# Redesigning a nanobody against a periplasmic heavy metal sensor

The target is a periplasmic heavy metal sensor from Bacteroidota, possibly a single domain of it: MKIRFFTLAITCIAVQVLTAQSPYSPYGCLHEKAEEMKADKVAFVTERVGFTTNEAALFWIQYNEFETEMKKLKAIERATKQSLTKDSDEKDYAKVLKVMSDIEKKRFELKTRYFEKYKKILSSEKLFLYYQAEKEYRRFLLDKIAQKGTGKGLPTECMKNKNSR

The starting nanobody, numbered sequentially along its chain: QVQLQESGGGLVQAGGSLRLSCAVSGSFRIPLAVDWYRQAPGKQRELVASLSFEDFTDYADSVKGRFTITRDNAKNTVYLQMNSLKPEDTAVYYCHALVLLRGPGPRAKFYWGQGTQVTVSS

Backbone model:
Amino acid sequence: MKIRFFTLAITCIAVQVLTAQSPYSPYGCLHEKAEEMKADKVAFVTERVGFTTNEAALFWIQYNEFETEMKKLKAIERATKQSLTKDSDEKDYAKVLKVMSDIEKKRFELKTRYFEKYKKILSSEKLFLYYQAEKEYRRFLLDKIAQKGTGKGLPTECMKNKNSR
Amino acid sequence: QVQLQESGGGLVQAGGSLRLSCAVSGSFRIPLAVDWYRQAPGKQRELVASLSFEDFTDYADSVKGRFTITRDNAKNTVYLQMNSLKPEDTAVYYCHALVLLRGPGPRAKFYWGQGTQVTVSS
Repeated sequence: MKIRFFTLAITCIAVQVLTAQSPYSPYGCLHEKAEEMKADKVAFVTERVGFTTNEAALFWIQYNEFETEMKKLKAIERATKQSLTKDSDEKDYAKVLKVMSDIEKKRFELKTRYFEKYKKILSSEKLFLYYQAEKEYRRFLLDKIAQKGTGKGLPTECMKNKNSR
Repeated sequence: QVQLQESGGGLVQAGGSLRLSCAVSGSFRIPLAVDWYRQAPGKQRELVASLSFEDFTDYADSVKGRFTITRDNAKNTVYLQMNSLKPEDTAVYYCHALVLLRGPGPRAKFYWGQGTQVTVSS
């Protein structure tokens, strides 16, 4: 199944949802795909790191909190960039650049804070394996997209139905 | 609708202090960045201080150590505390915000306040 729409559609769909009213929000279909990808990630990472039951229960709570905060920053970044129009002036661009810079600083702070929280749950070996598994999951998704592009096409749920658009 | 309302300007002697307020009202989620600009007669508006939604601050060199930008989230108000005022601080002070709006999906817009006069006598 192609993941291509996930990257492109997040950008395009955020713009479309902000500027247009339709009987169906394209975010509905993309939201469902994002939740499926998250469940696949949990299984993929859990198997590769070898979480105990207690470790998994504590770790995934912290991970979900981290991802929620990162998603908020990504949404803010998108909104900030999209505030610029052809009528924007130098002060508007300067303010957008400043906000984007502050977002990157906050991303770094979040990564550092949750690294320290993960250290309280996992051994150093398991935490290293977690970061390695996340990188590998990204590669796995890219390979899955390449394989599906040879014959399967886009997810049927997203291609039809007024709700998928 | 989002509106920005400045207050707290006035006449003050050199060496004195003032606190400006920028109240944000209307339908919004969060001010992403709130800045104070000033414009002296015959000059362009210049940035004085900025405050981001994560409380990162920045200041013009001419006001560092004298001015402090803060906020009160309960009142949706951003303050500019101005200490050790000088005659060259005389200007109309404007707040300028990039505000994340309510509604479906993330949207943000720029807003200006009307300005408040600060006059520093020598």

Nothing here is measured: every structure and every effect on binding is a model's prediction.

## The binder's CDR2 and CDR3

Given Ser50→Tyr + Pro106→Thr + Ala108→His, the variant is expected to fall short of the starting design, our first incumbent. Neither version docks convincingly, so contacts cannot explain the difference.

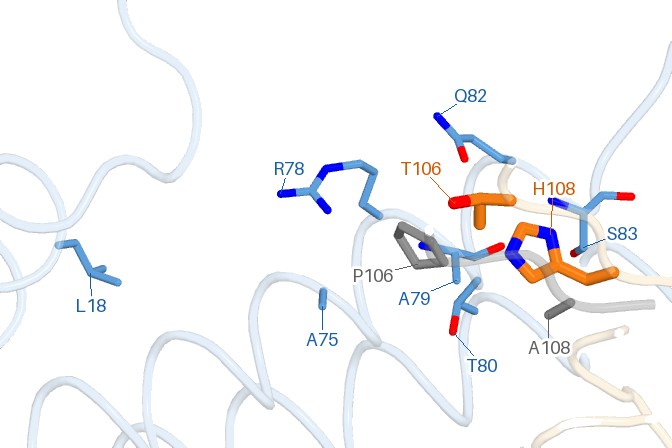
Binder changes Ala108→His and Pro106→Thr, with target Ala75, Ala79 and Ser83 (old side chains gray, new ones orange, target residues blue). Each close-up shows one of several predicted models, with close polar atoms joined by dashes; the text counts only contacts that most of the models share.

When Phe56→Glu + Leu98→Thr is applied in round two, predicted binding weakens. Both changes trade a greasy side chain for a polar one, but there is still no reliable pose to interpret.

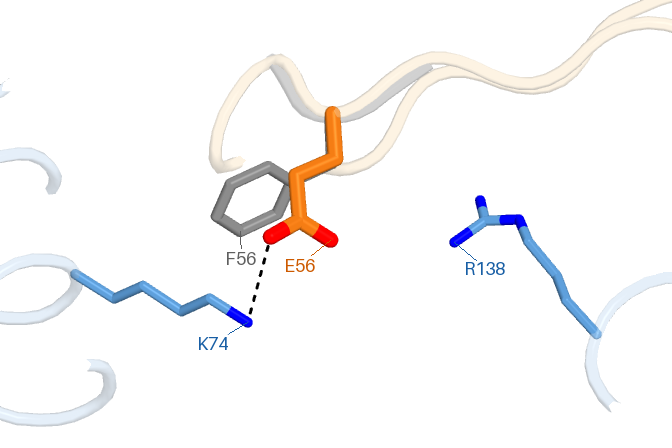
Phe56→Glu with target Lys74 and Arg138, the old binder overlaid on the new pose.

Within the binder, Phe110→Leu increases predicted affinity and gives us a new incumbent. A credible pose emerges, with this CDR3 leucine resting against target Asp92 and Lys95. Charged residues have hydrocarbon stretches too, and leucine may fit against these where a rigid ring cannot.

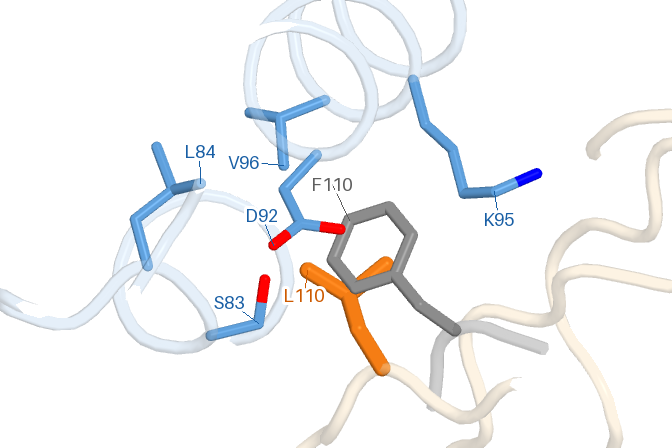
Phe110→Leu with target Ser83, Leu84, Asp92, Lys95 and Val96.

Engineered into the incumbent, His96→Tyr + Leu100→Thr roughly preserves predicted binding and is not kept. The binder's His96 lies against target Lys91, Asp92 and Lys95, hydrogen-bonding to Asp92 and, through a backbone bond, to Lys95. Tyrosine still bonds to Asp92 and packs against Lys95, while Thr100 gives up a faint touch on target Ala79. The pose shifts, and new contacts from binder Asp35 and Ser52 may offset the losses.

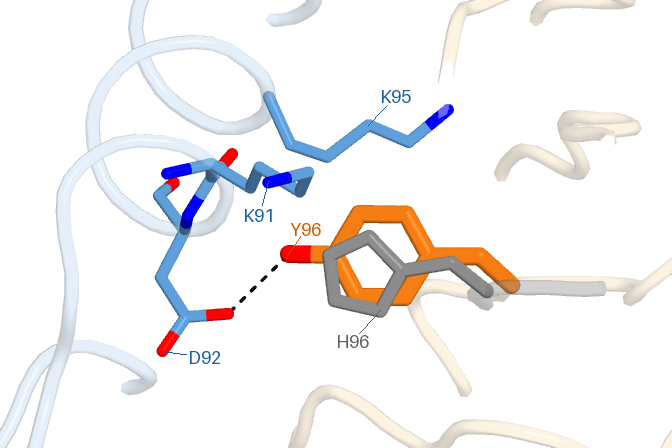
His96→Tyr with target Lys91, Asp92 and Lys95.

## Along the target's helices

Relative to the incumbent, Leu32→Ile + Glu54→Lys makes a better predicted binder, which takes over. Residue 32, in CDR1, leans on target Ile76 either way. Surprisingly, CDR2 residue 54 loses its salt bridge to target Lys106 and holds no lasting contact. Binder Phe56 now meets that lysine, while Phe53 leaves target Leu73. The contacts offer no clear reason for the gain.

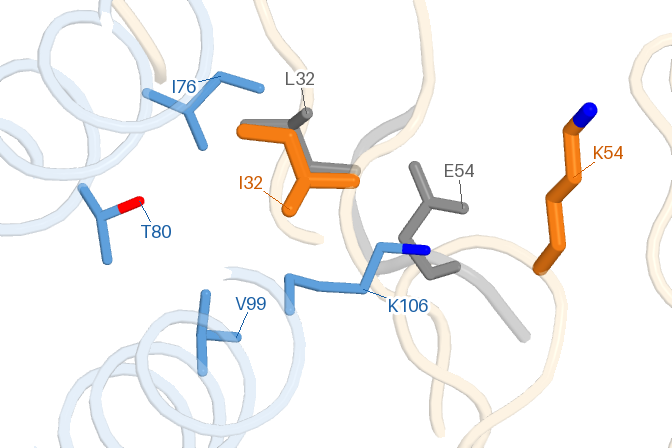
Leu32→Ile and Glu54→Lys with target Ile76, Thr80, Val99 and Lys106.

Given Ala33→Gly + Leu98→Met + Lys109→Gly, the model expects diminished binding, and the incumbent stays. Met98 keeps leucine's contacts with target Thr80 and Val99 and adds Lys95 and Val96. However, the glycines shed light touches on target Val99 and Ser83, and binder His96 loses its backbone bond to Lys95. Looser loops may cost more than the extra packing earns.

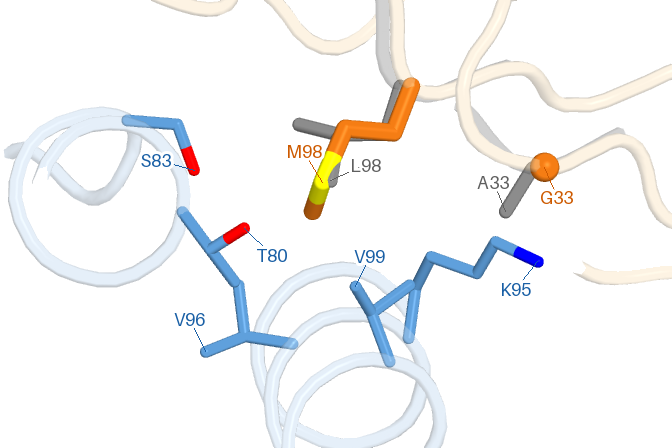
Leu98→Met and Ala33→Gly with target Thr80, Lys95, Val96 and Val99.

Given Lys54→Leu + Pro106→Ala, the variant is expected to surpass the incumbent, and replaces it. Where lysine found no partner, Leu54 nestles against target Leu73, Asp102, Ile103 and Lys106. The binder's Ala106 only grazes target Ala75, Ala79 and Gln82, whereas proline packed against Ala75. Covering hydrophobic surface with leucine is a plausible source of the gain, though the pose also moves and neither change is tested alone.

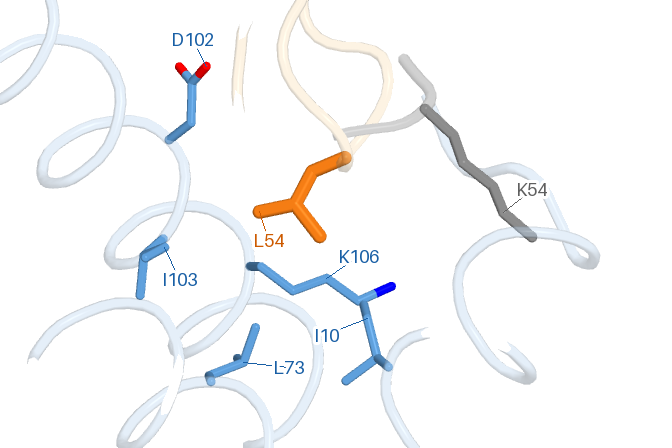
Lys54→Leu with target Leu73, Asp102, Ile103 and Lys106, the old binder overlaid on the new pose.

When Pro31→Ile + Gly105→Glu is applied, predicted binding stays about level, so the incumbent remains. The pose shifts, but neither binder position holds on to the target before or after, which may explain the tolerance.

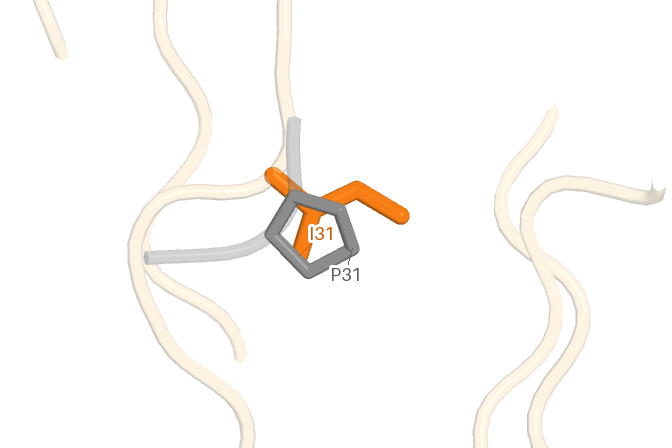
Pro31→Ile, with no target residue near enough to draw.

Within the binder, Leu54→Trp + Phe56→Gln decreases predicted affinity and is dropped. Tryptophan keeps leucine's partners and adds target Ile76. Gln56 still meets target Asp102 and swaps packing on Lys105 for a hydrogen bond. Yet in the shifted pose, binder Phe53 loses Ile76, Ser52 loses its bond to Asp102, and Ala33 leaves Lys95. The bulky ring may be displacing its neighbours, or Phe56 may be missed.

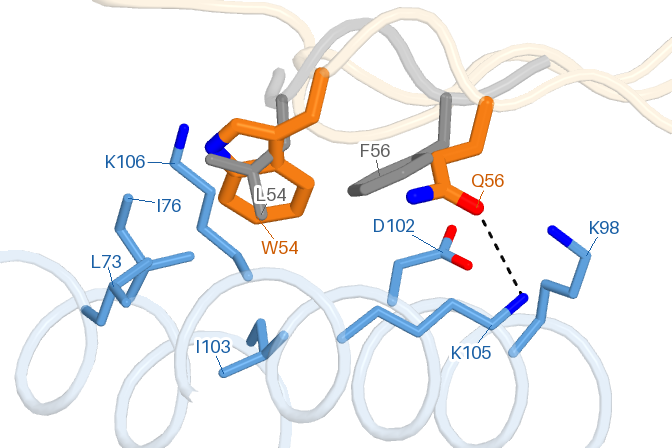
Leu54→Trp and Phe56→Gln with target Leu73, Ile76, Asp102, Lys105 and Lys106.

## CDR1 and its neighbouring loops

Engineered into the incumbent, Ala106→Gly leaves predicted binding much the same and is not adopted. As the pose adjusts, faint touches on target Ala75 and Gln82 disappear, leaving only Ala79. This methyl group appears to contribute little.

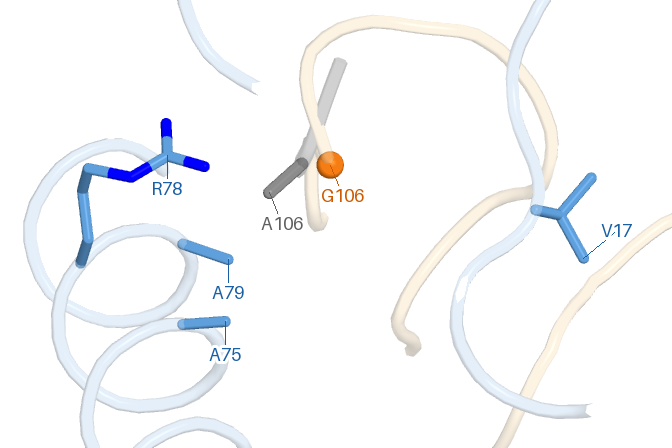
Ala106→Gly with target Ala75, Arg78 and Ala79.

Relative to the incumbent, Ile30→Pro + Leu110→Asp makes a far poorer predicted binder and is discarded. No dependable pose survives. Binder Ile30 had only brushed target Ile13 and Ile76, but Leu110 had packed against Asp92 and Lys95. A carboxylate there would sacrifice hydrophobic contact and could repel Asp92, although proline might also distort CDR1.

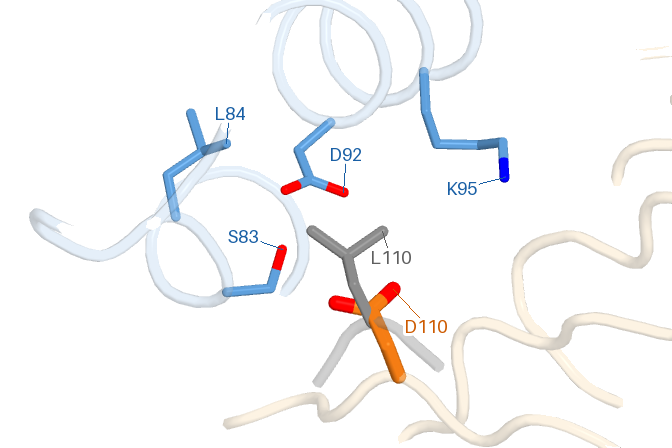
Leu110→Asp with target Ser83, Leu84, Asp92 and Lys95.

Given Ile30→Leu + Asp55→Gly, the model expects essentially unaltered binding, and the incumbent stands. In a shifted pose, Leu30 still brushes target Ile76, though no longer Ile13. Binder residue 55 has no stable partner either way, so little seems to be at stake.

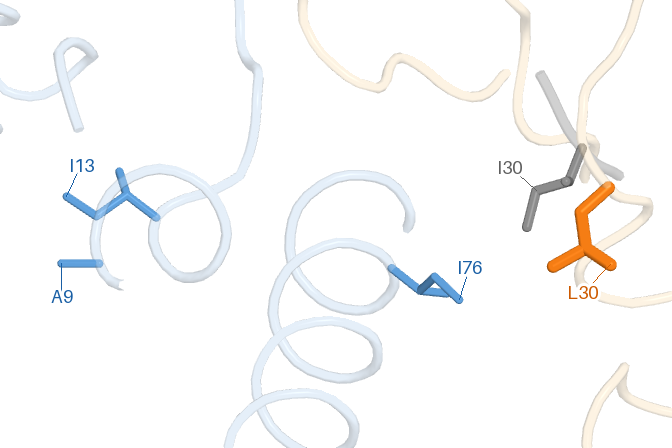
Ile30→Leu with target Ala9, Ile13 and Ile76.

Given Phe53→Ala + Lys109→Glu, the variant is expected to fall far short of the incumbent and is set aside. The CDR2 ring had covered target Ile76 and Ile103, and alanine reaches neither. Binder Ala33 also slips off Lys95. Residue 109 skims target Ser83 with either charge, so lost hydrophobic packing is the likelier cause, though the charge reversal may contribute.

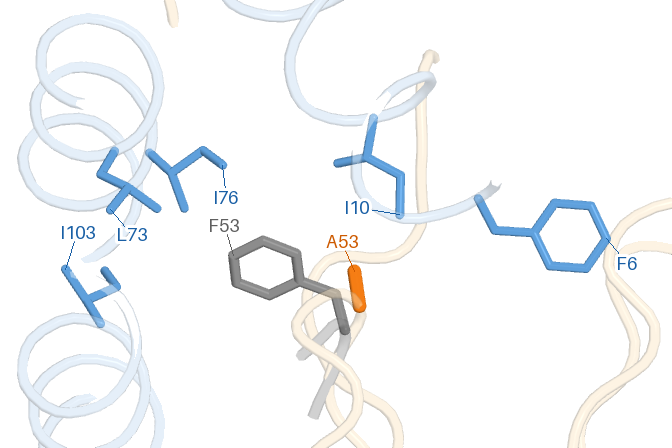
Phe53→Ala with target Leu73, Ile76 and Ile103.

## Around target Lys98 and Ala79

When Arg29→Phe + Ser52→Asp + Arg107→Val is applied, predicted binding strengthens, and this becomes the incumbent. Binder residue 52 exchanges a hydrogen bond to target Asp102 for a salt bridge to Lys98, despite sitting near Asp102's like charge. Phe29 drops arginine's contact with target Ile13, and residue 107 still only grazes Ala79.

The pose shifts too: binder Phe53 gains Leu73 and Asp102, and Leu54 gains Lys105, while Ile32 and Arg45 lose contacts. The salt bridge may help, as may removing two arginines from a binder facing a lysine-rich surface, but this round cannot separate them.

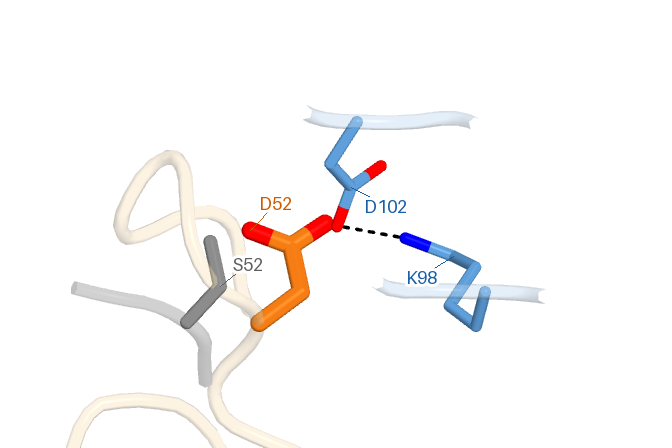
Ser52→Asp with target Lys98 and Asp102.

Within the binder, Ile30→Gly + Gly103→Leu sharply decreases predicted affinity and is not kept. Neither position steadily touches the target in either version. Even so, the pose moves and, despite some new contacts, binder Asp52 loses Lys98, Phe53 loses Leu73 and Ala33 loses Lys95. Adding or removing a glycine can reshape a loop, so the effect is probably indirect.

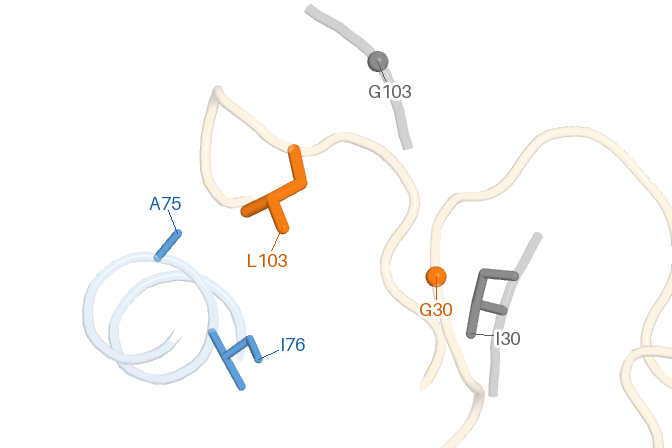
Gly103→Leu and Ile30→Gly with target Ala75 and Ile76, the old binder overlaid on the new pose.

Engineered into the incumbent, Asp55→Gly + Val99→Ile + Ala108→Gly roughly preserves predicted binding, so nothing carries forward. Binder residues 55 and 99 stay clear of lasting contact. Gly108 trades packing on target Ala79 for glancing touches there and on Gln82 and Ser83, and binder Ala106 leaves Ala75 as the pose shifts. This edge of the interface seems forgiving.

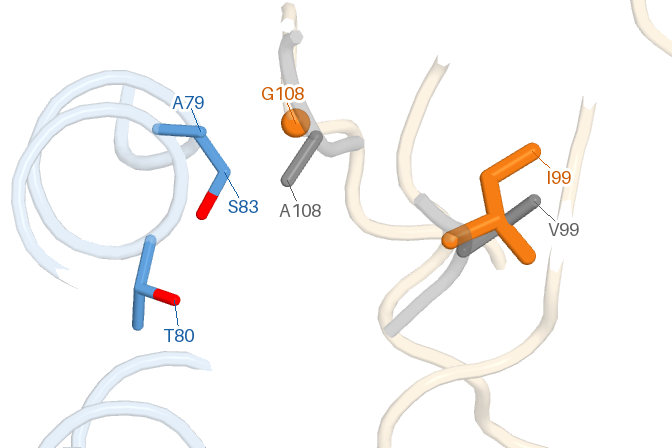
Ala108→Gly and Val99→Ile with target Ala79, Thr80 and Ser83.

Relative to the incumbent, Asp52→Pro + Leu110→Val makes a much poorer predicted binder and is discarded. Proline packs against target Lys98 but cannot form a salt bridge. The shorter valine only skims target Ser83, Asp92 and Lys95, where leucine sat snugly. Binder Asp55 picks up the bridge to Lys98 and new backbone bonds form, but Ala33, Phe53 and Leu54 each lose packing. Either change could be responsible.

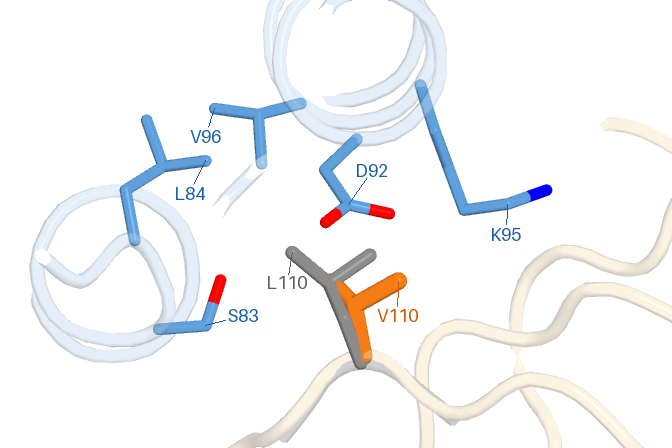
Leu110→Val with target Ser83, Asp92, Lys95 and Val96.

## What this target wants

The best design comes from round fourteen, with far better predicted binding than the start and a moderately confident modelled interface. It carries Arg29→Phe + Leu32→Ile + Ser52→Asp + Glu54→Leu + Pro106→Ala + Arg107→Val + Phe110→Leu.

Its sequence: QVQLQESGGGLVQAGGSLRLSCAVSGSFFIPIAVDWYRQAPGKQRELVASLDFLDFTDYADSVKGRFTITRDNAKNTVYLQMNSLKPEDTAVYYCHALVLLRGPGAVAKLYWGQGTQVTVSS

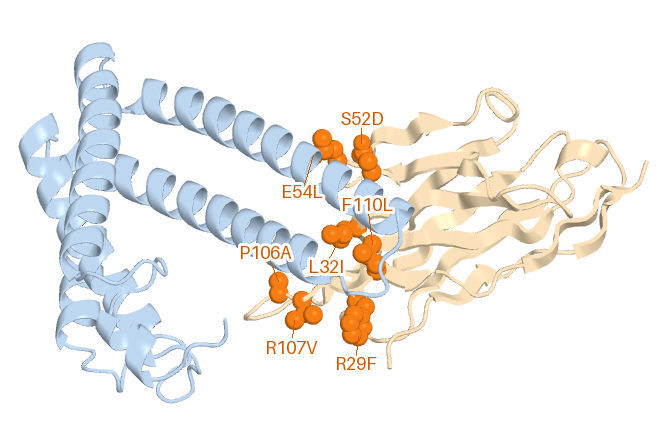
The final complex, target pale blue and binder pale orange, with side chains that differ from the start as orange spheres.

The predictions favor leucine at binder position 110, against target Ser83, Asp92 and Lys95. It is the only gain traced to a single change. In CDR2, they favor an aromatic ring at 53 over target Leu73, Ile76 and Ile103, and a medium-sized hydrophobic side chain at 54 beside Asp102, Lys105 and Lys106. Binder Leu98 and Leu100 extend the hydrophobic cover to target Thr80, Val99 and Ile76.

Polar partners complete the modelled interface. Binder Asp52 and Asp35 pair with target Lys98 and Lys95, and His96 bonds to Asp92, a role tyrosine can also fill. From the binder's framework, Tyr37 and Trp112 rest against target Lys91, with Trp112 also bonding to Asp89.

The predictions lean against shrinking binder residues 53 or 110, a charge at 110, tryptophan at 54, polar replacements at 56, proline at 52, and proline or glycine at 30, although each was tested only alongside another change. Binder positions 31, 55 and 105, which make no steady contact, look like safer places to vary.